Mutating a minibinder against a fimbrial protein

The target was a fimbrial protein from Pseudomonadota.

Target sequence: MKKTLFSTALAAALGFVAMQASAADGTITFNGEVTDTTCTITGGGAATGTGNITVTLPTVSTSALAADGQTAGDTNFSLILGGGANCTNGKTAALWIETTQTPALDASTGALKNQTAGGAGNTQVRMVNPANSQPINLGINALVTNGATVIASSNQPAATIASNTATLKYTAQYLAKGGAATAGTVSTYLTYSMQYN

Starting binder sequence: SPKKVISNFFLSAATSGLDEEELENLAKDLKEYVDKEASEELLDKAYEDFIAVIKEELPEELAKFKEKNAKKLYEKVKSL

Here is the predicted structure of the unmutated complex.
Amino acid sequence: MKKTLFSTALAAALGFVAMQASAADGTITFNGEVTDTTCTITGGGAATGTGNITVTLPTVSTSALAADGQTAGDTNFSLILGGGANCTNGKTAALWIETTQTPALDASTGALKNQTAGGAGNTQVRMVNPANSQPINLGINALVTNGATVIASSNQPAATIASNTATLKYTAQYLAKGGAATAGTVSTYLTYSMQYN
Amino acid sequence: SPKKVISNFFLSAATSGLDEEELENLAKDLKEYVDKEASEELLDKAYEDFIAVIKEELPEELAKFKEKNAKKLYEKVKSL
Repeated sequence: MKKTLFSTALAAALGFVAMQASAADGTITFNGEVTDTTCTITGGGAATGTGNITVTLPTVSTSALAADGQTAGDTNFSLILGGGANCTNGKTAALWIETTQTPALDASTGALKNQTAGGAGNTQVRMVNPANSQPINLGINALVTNGATVIASSNQPAATIASNTATLKYTAQYLAKGGAATAGTVSTYLTYSMQYN
Repeated sequence: SPKKVISNFFLSAATSGLDEEELENLAKDLKEYVDKEASEELLDKAYEDFIAVIKEELPEELAKFKEKNAKKLYEKVKSL
């Protein structure tokens, strides 16, 4: 029993496993890269800090945010990449929004909800690409690839590291959502990684 | 690859609002890279291929915007 079973099972198992391994509906291939490239990231303009960045927005009147879709308090800031041994010239850098770690993200606006309990109502913080004055959709990450086009869908800027530095430029603004804003404080955040290509 | 690095420079110009000083500095860095690691022929090819890709893959208005900004860098590099 056992000798015959082992001989038959071995031959059948080898043939059967080989044929079964090739008889699938198809493949899903995942391609990517893990790189040694890292840059120190510091705030510029209205942004301060290193790694953890704080952007200070101006105080605005509710009259500037009196209806859904109105914006106010446009504030330029930058992320300055540089320094460190692995900030490699010739790579591009762009923000990658860690959406699962960004609870304020509103998928319908691509902006950040106010997270202050009892703070300003009907008020969000939106990012704008100052190059074309159009919103950045923080809910859509663009892959920076060897192709020229991937980042276009999010409207995010990309910056090439040259002379061991790069600068990403943004505008932050208040956005009225759901009606006229109500008075109060605004505090919100996004969680990010820097993508390099 | 040197072509990828050159293309990255055009991507940066196309997606970022560069003032004249920033554009000049980026152009000097690209010129230096081309002189050390590439050639004028590869610069021209990379530019042409970059423009072709954005015109093929983007809506016309967005492609025009990105082409305008990439062209500024290309012309600045050629003038150096």

None of these binders was made or assayed, so every structure and every effect on binding is a prediction.

Round 1. K66Q ranked better than the starting design and became the current lead. The start could not be placed reliably on the target, whereas this variant could, with Q66 in helix 4 hydrogen bonding to the backbone of target A152. A neutral amide suits an exposed backbone group, though without an earlier pose it was unclear how much of the gain came from that bond.

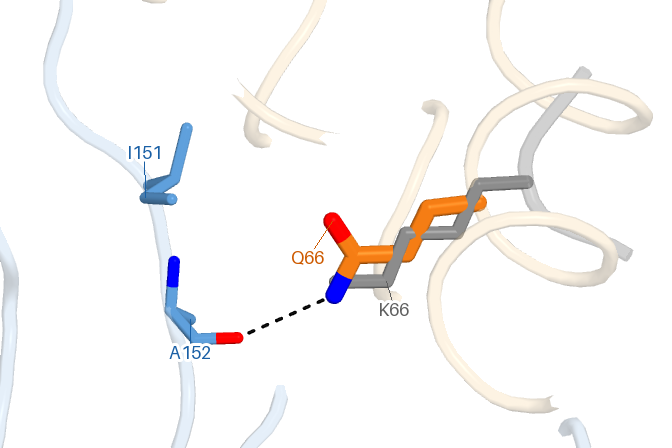
K66Q beside target I151 and A152, with the old side chain in gray, the new one in orange and target residues in blue. Only one of the repeated predictions is pictured each time, with dashes for its possible hydrogen bonds; only those that persist from model to model count as bonds in the text.

Round 2. L11R raised predicted affinity and was carried forward. In helix 1, leucine had lain against target T92, V150, I151, A152 and A158; arginine gave up T92, kept the rest and reached L143. Its long aliphatic stem can cover nonpolar surface while its tip stays hydrated, which may explain the gain. The wider interface shifted too: binder K4 and S7 engaged target T149 and V150 between them, while binder N8 and S12 lost contacts with T160, and D29 with A162.

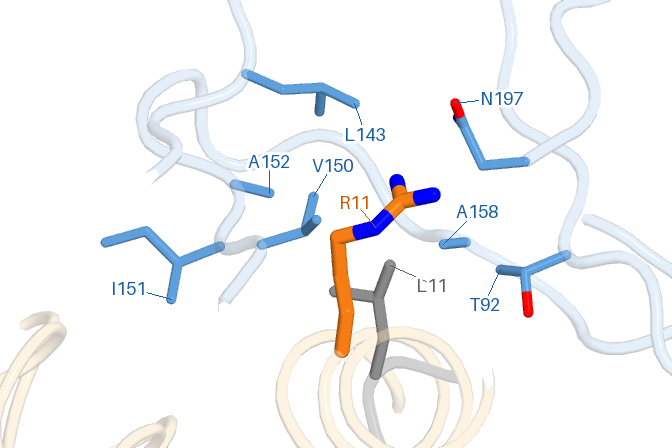
L11R among target T92, L143, V150, I151, A152, A158 and N197.

Round 3. N25I+D29E came out ahead of the current lead in the prediction and replaced it. Both positions lie in helix 2. N25 had made no lasting target contact and D29 had only grazed target A162; now both new residues rested on A162, and E29 extended to target N89. Binder F9 also gained target G90. A nonpolar group and a longer acid plausibly closed a gap here, but their contributions could not be separated.

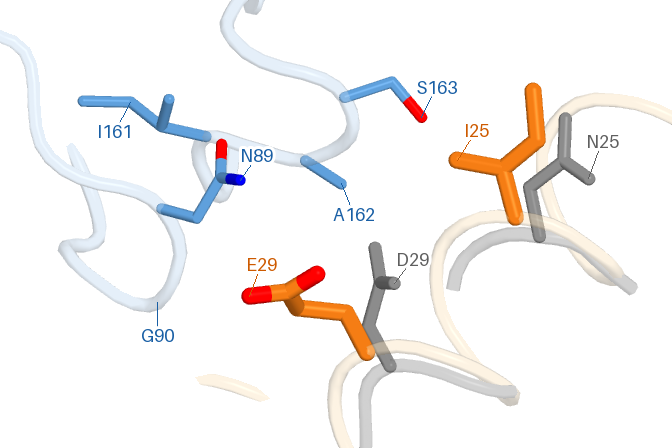
N25I+D29E near target N89, G90 and A162.

Round 4. R11E made predicted binding much weaker. In the current lead, R11 lay across target L143, I151, A152 and A158 and by now also hydrogen bonded to N197. With glutamate, no reliable binding pose emerged. A shorter side chain carrying a negative charge was probably a poor match for this largely nonpolar patch, and the binder kept R11.

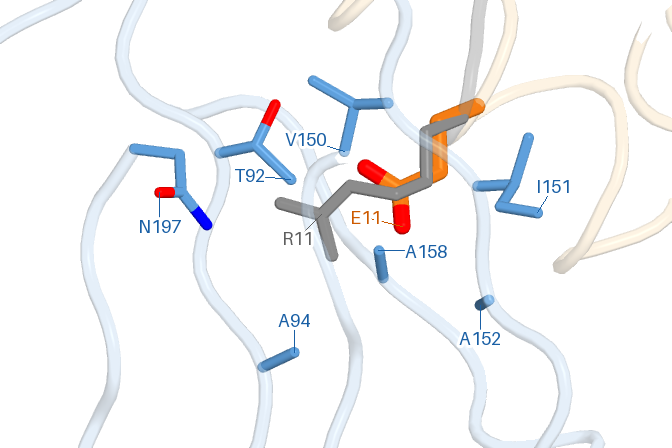
R11E with target I151, A152, A158 and N197.

Round 5. R11S+I25V ranked far worse than the current lead. Serine only brushed target V150, I151, A152 and A158, losing arginine's packing and its bond to N197. Valine, one carbon smaller than isoleucine, no longer held a contact with target A162. Both mutations removed reach, so either or both could have caused the drop.

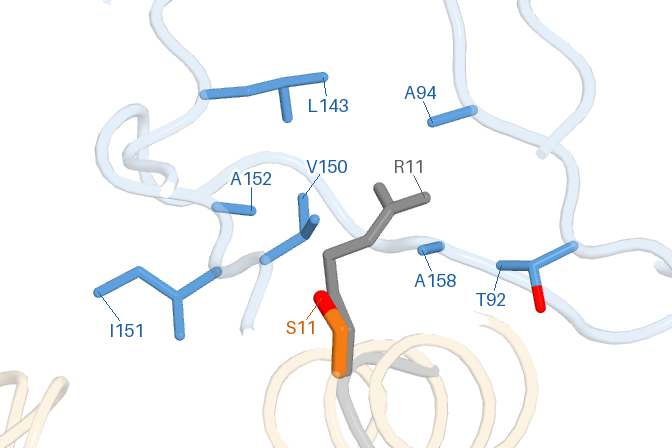
R11S, from R11S+I25V, facing target V150, I151, A152 and A158.

Round 6. S1F+S12D was predicted to weaken binding greatly. At the binder's N-terminus, S1 had skimmed target A148, and phenylalanine found no stable partner. In helix 1, aspartate kept serine's hydrogen bonds to target T160 and its backbone, but its packing moved from A159 and T160 to A158 and A159. Binder N8 lost its backbone hydrogen bond to target T92, and F9 left G90. Partly burying a charge at position 12 may have been costly, although S1F could not be ruled out.

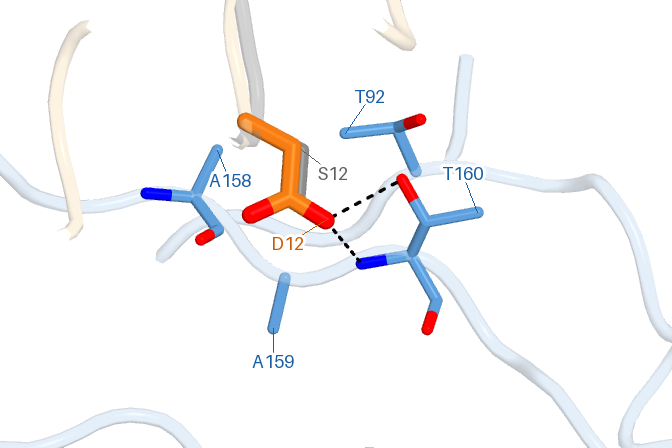
S12D, from S1F+S12D, beside target A158, A159 and T160.

Round 7. F50I came out far behind in the prediction. In helix 3, phenylalanine had rested on target I151, and isoleucine touched both I151 and T149. Elsewhere, binder N8 and S12 gained hydrogen bonds, and K4 traded target V150 for a salt bridge with target E33, while S7 lost its packing on target T149 and R11 lost L143. The aromatic ring may have supported the fit of helix 1 in a way a smaller, branched group could not. Added contacts did not guarantee a better design.

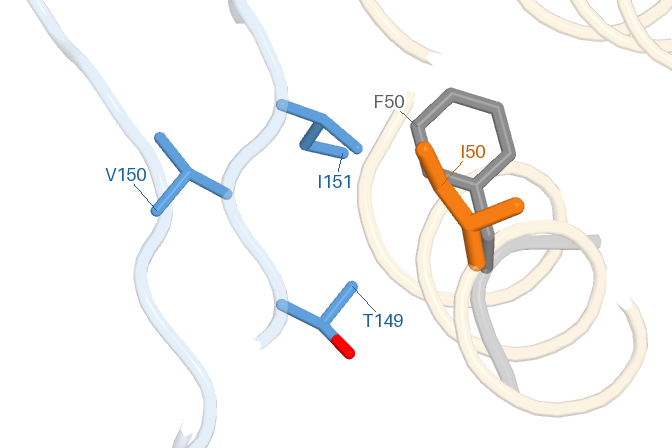
F50I next to target T149, V150 and I151.

Round 8. With L62V, predicted affinity was much lower. L62 in helix 4 had only light contact with target N132, S153, S154 and N155, and valine had no persistent contact at all. The hydrogen bond from binder Q66 to the backbone of target A152 also disappeared. Leucine may therefore have helped position helix 4, giving it more importance than its own contacts suggested.

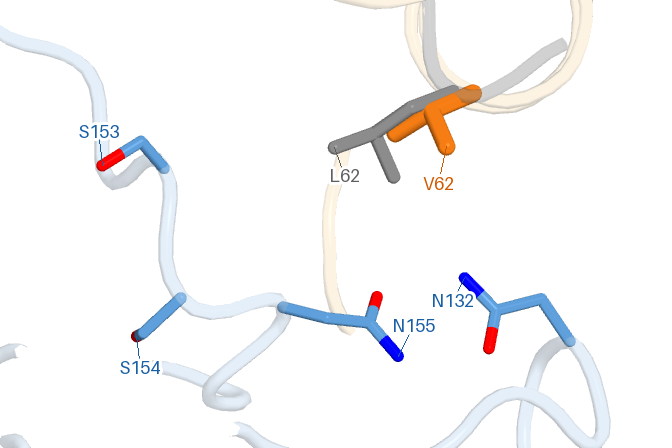
L62V near target N132, S153, S154 and N155.

Round 9. K3M ranked worse than the current lead. Near the start of helix 1, lysine had leaned on target A148, which methionine scarcely reached. Binder S7 lost its packing on target T149 and R11 lost A152, although S12 gained a hydrogen bond to the backbone of target A158. Lysine's nonpolar stem and water-loving tip may suit this edge of the interface better than a wholly nonpolar chain.

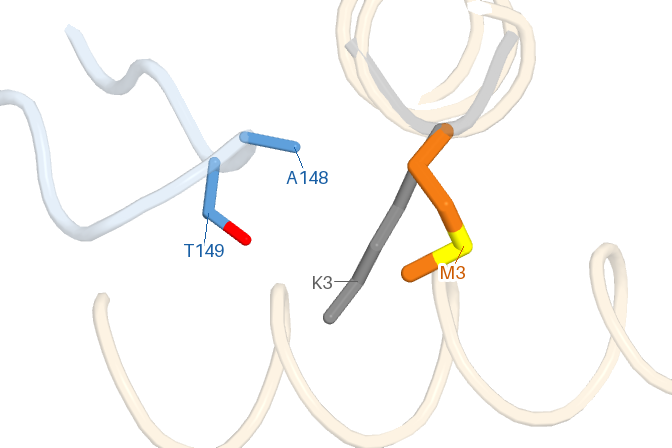
K3M beside target A148 and T149.

Round 10. I25E+E29N left predicted binding far weaker. The original pair had covered target A162, with E29 also reaching N89, but the variant could not be placed with any certainty. Putting a charge against an alanine methyl group and shortening position 29 were both plausible causes. There were no new contacts with which to distinguish them.

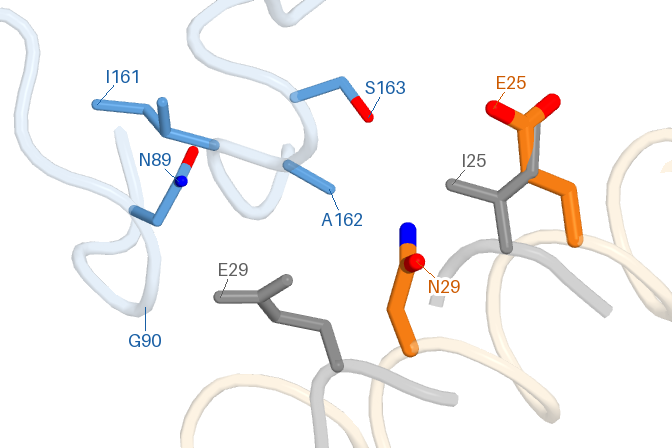
I25E+E29N near target N89, G90 and A162.

Round 11. F50M ranked far below the current lead. The ring that had sat on target I151 was gone, and the model no longer settled on a dependable pose. Methionine is nonpolar but flexible and narrow. Together with F50I, this suggested that position 50 needed the bulk or flat shape of phenylalanine as well as its hydrophobicity.

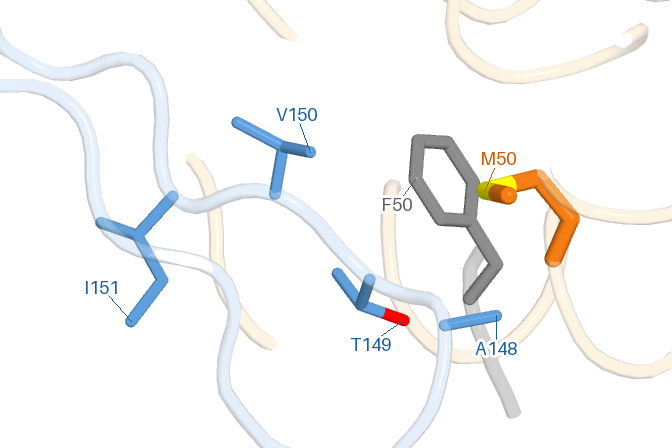
F50M with target A148, T149, V150 and I151.

Round 12. K4E+L43F was predicted to strengthen binding and became the current lead. In helix 1, K4 had packed against target V150, whereas glutamate merely grazed A148. Position 43 in helix 3 had no sustained target contact before or after. The contacts did not explain this gain. Altered surface charge or packing within the binder might have contributed, but neither mutation was tried alone.

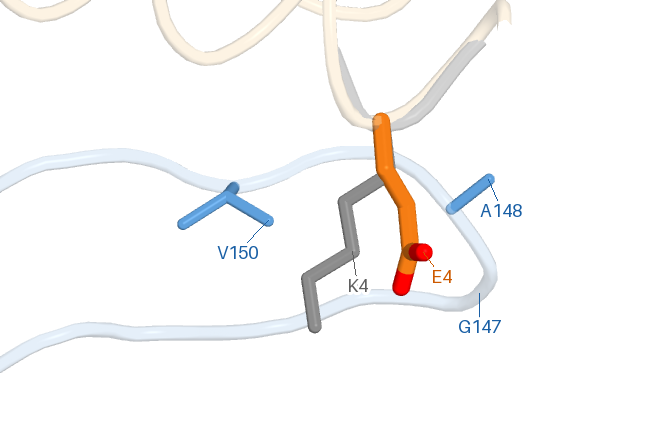
K4E, from K4E+L43F, near target G147, A148 and V150.

Round 13. K3F+E29S lowered predicted affinity sharply. Phenylalanine preserved lysine's contact with target A148, and binder R11 gained target V150. Serine, however, lost target N89 and kept only a faint touch on A162. That fitted a need for length at position 29, but K3M had already fared poorly, so losing the lysine might also have mattered.

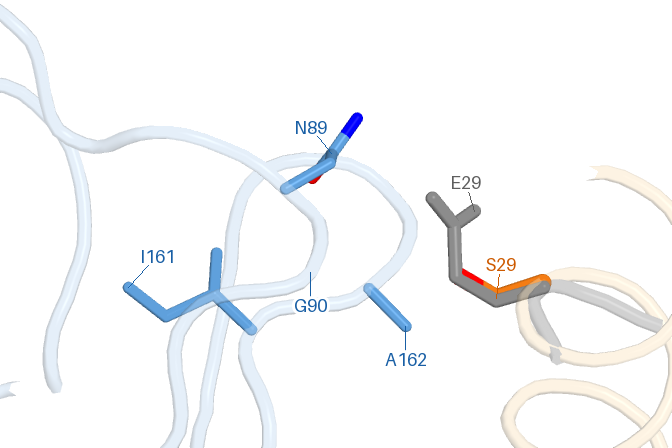
E29S, from K3F+E29S, near target N89 and A162.

Round 14. R11E, now tried on the lead carrying K4E+L43F, again fell far behind in the prediction. This time a pose emerged, in which glutamate kept target I151 and A158 but lost L143, A152 and the bond to N197. Binder L58 picked up target A152, while K3 lost A148 and S7 lost both T149 and its backbone partner V150. As before, the acid appeared too short or too polar for the patch.

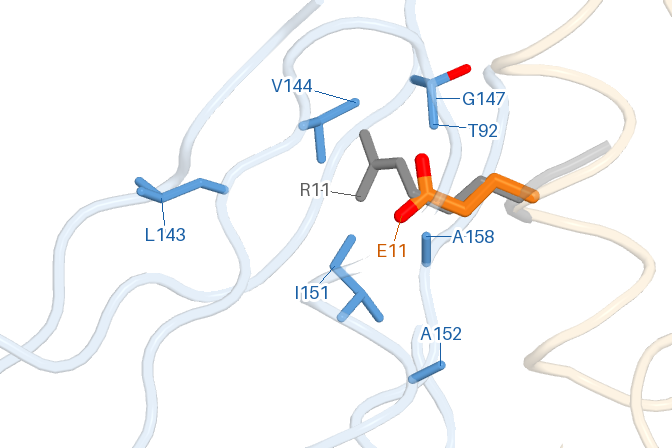
R11E among target L143, I151, A152 and A158.

Round 15. F9S+S12L ranked much worse than the current lead. In helix 1, F9 had covered target G90 and T160, while S12 nestled against A158, A159 and T160 and hydrogen bonded to T160. The variant had no trustworthy pose. Removing the ring probably left a gap, and leucine could not make serine's side-chain hydrogen bond and may have crowded the site, but neither effect was isolated.

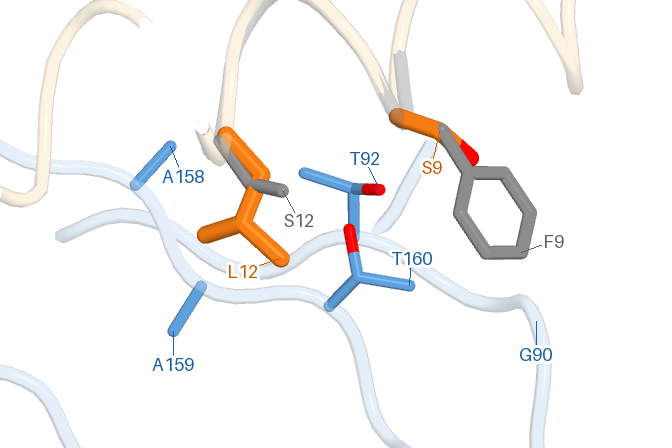
F9S+S12L laid onto the earlier design's pose, with target G90, T92, A158, A159 and T160.

Round 16. R11Y left predicted affinity about unchanged, and the current lead was retained. Tyrosine kept target I151 and A158 and added T92 and V150, while giving up L143, A152 and the bond to N197. Binder K3 and S7 lost the same contacts as in round 14, so those losses alone did not dictate a poor outcome. Positive charge was evidently not essential at position 11; a large side chain with a nonpolar body and a polar tip seemed to be the shared feature.

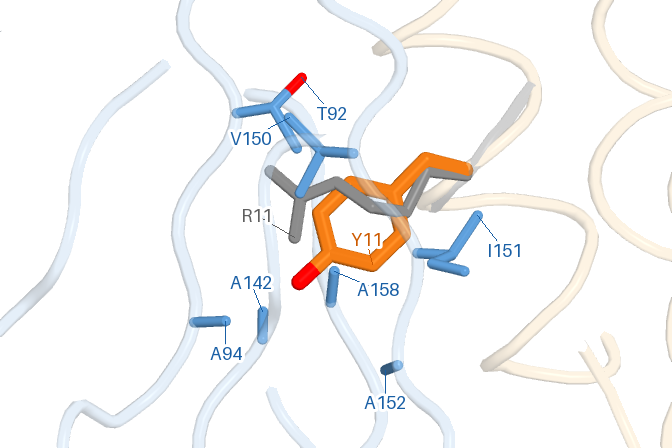
R11Y among target T92, V150, I151, A152 and A158.

The best design overall came from round 12 and carried K4E+L11R+N25I+D29E+L43F+K66Q. It ranked far better than the start, and its interface was predicted with confidence.

Final binder sequence: SPKEVISNFFRSAATSGLDEEELEILAKELKEYVDKEASEELFDKAYEDFIAVIKEELPEELAKFQEKNAKKLYEKVKSL

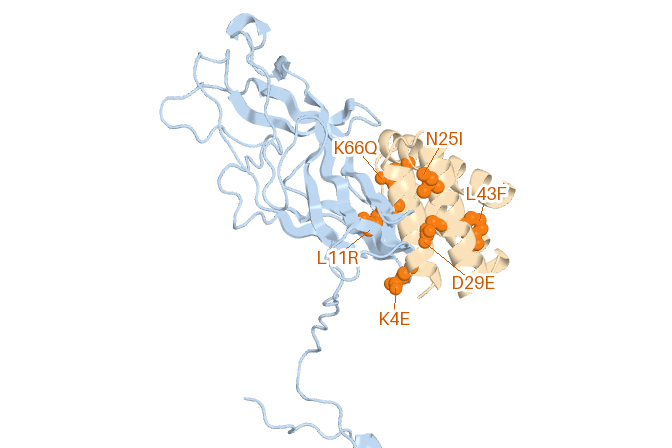
The whole final complex, with the target in pale blue, the binder in pale orange and side chains that differ from the start as orange spheres.

The predictions favored a binder that combined nonpolar packing on the target's strands with hydrogen bonds to their exposed backbone. Helix 1 carried much of the interface. Position 11 did best with arginine or tyrosine over target I151 and A158, and position 3 preferred lysine to methionine beside target A148. The aromatic F9 over target G90 and the small, hydrogen-bonding S12 at target T160 also looked worth keeping, though they were changed only within pairs. Binder S7, N8, T15 and S16 supplied further hydrogen bonds but were never varied.

Around that helix, the predictions favored phenylalanine at position 50 on target I151, which binder V53, I54, E57 and L58 also surrounded. They preferred leucine to valine at position 62, and glutamine at position 66 for the backbone of target A152. On helix 2, the evidence from paired mutations pointed to isoleucine at 25 and glutamate at 29 to reach target A162 and N89, alongside an untested salt bridge from binder E22 to target K169. The clearest things to avoid were glutamate at position 11, smaller or more flexible replacements for F50, and shortening side chains that only just reached the target.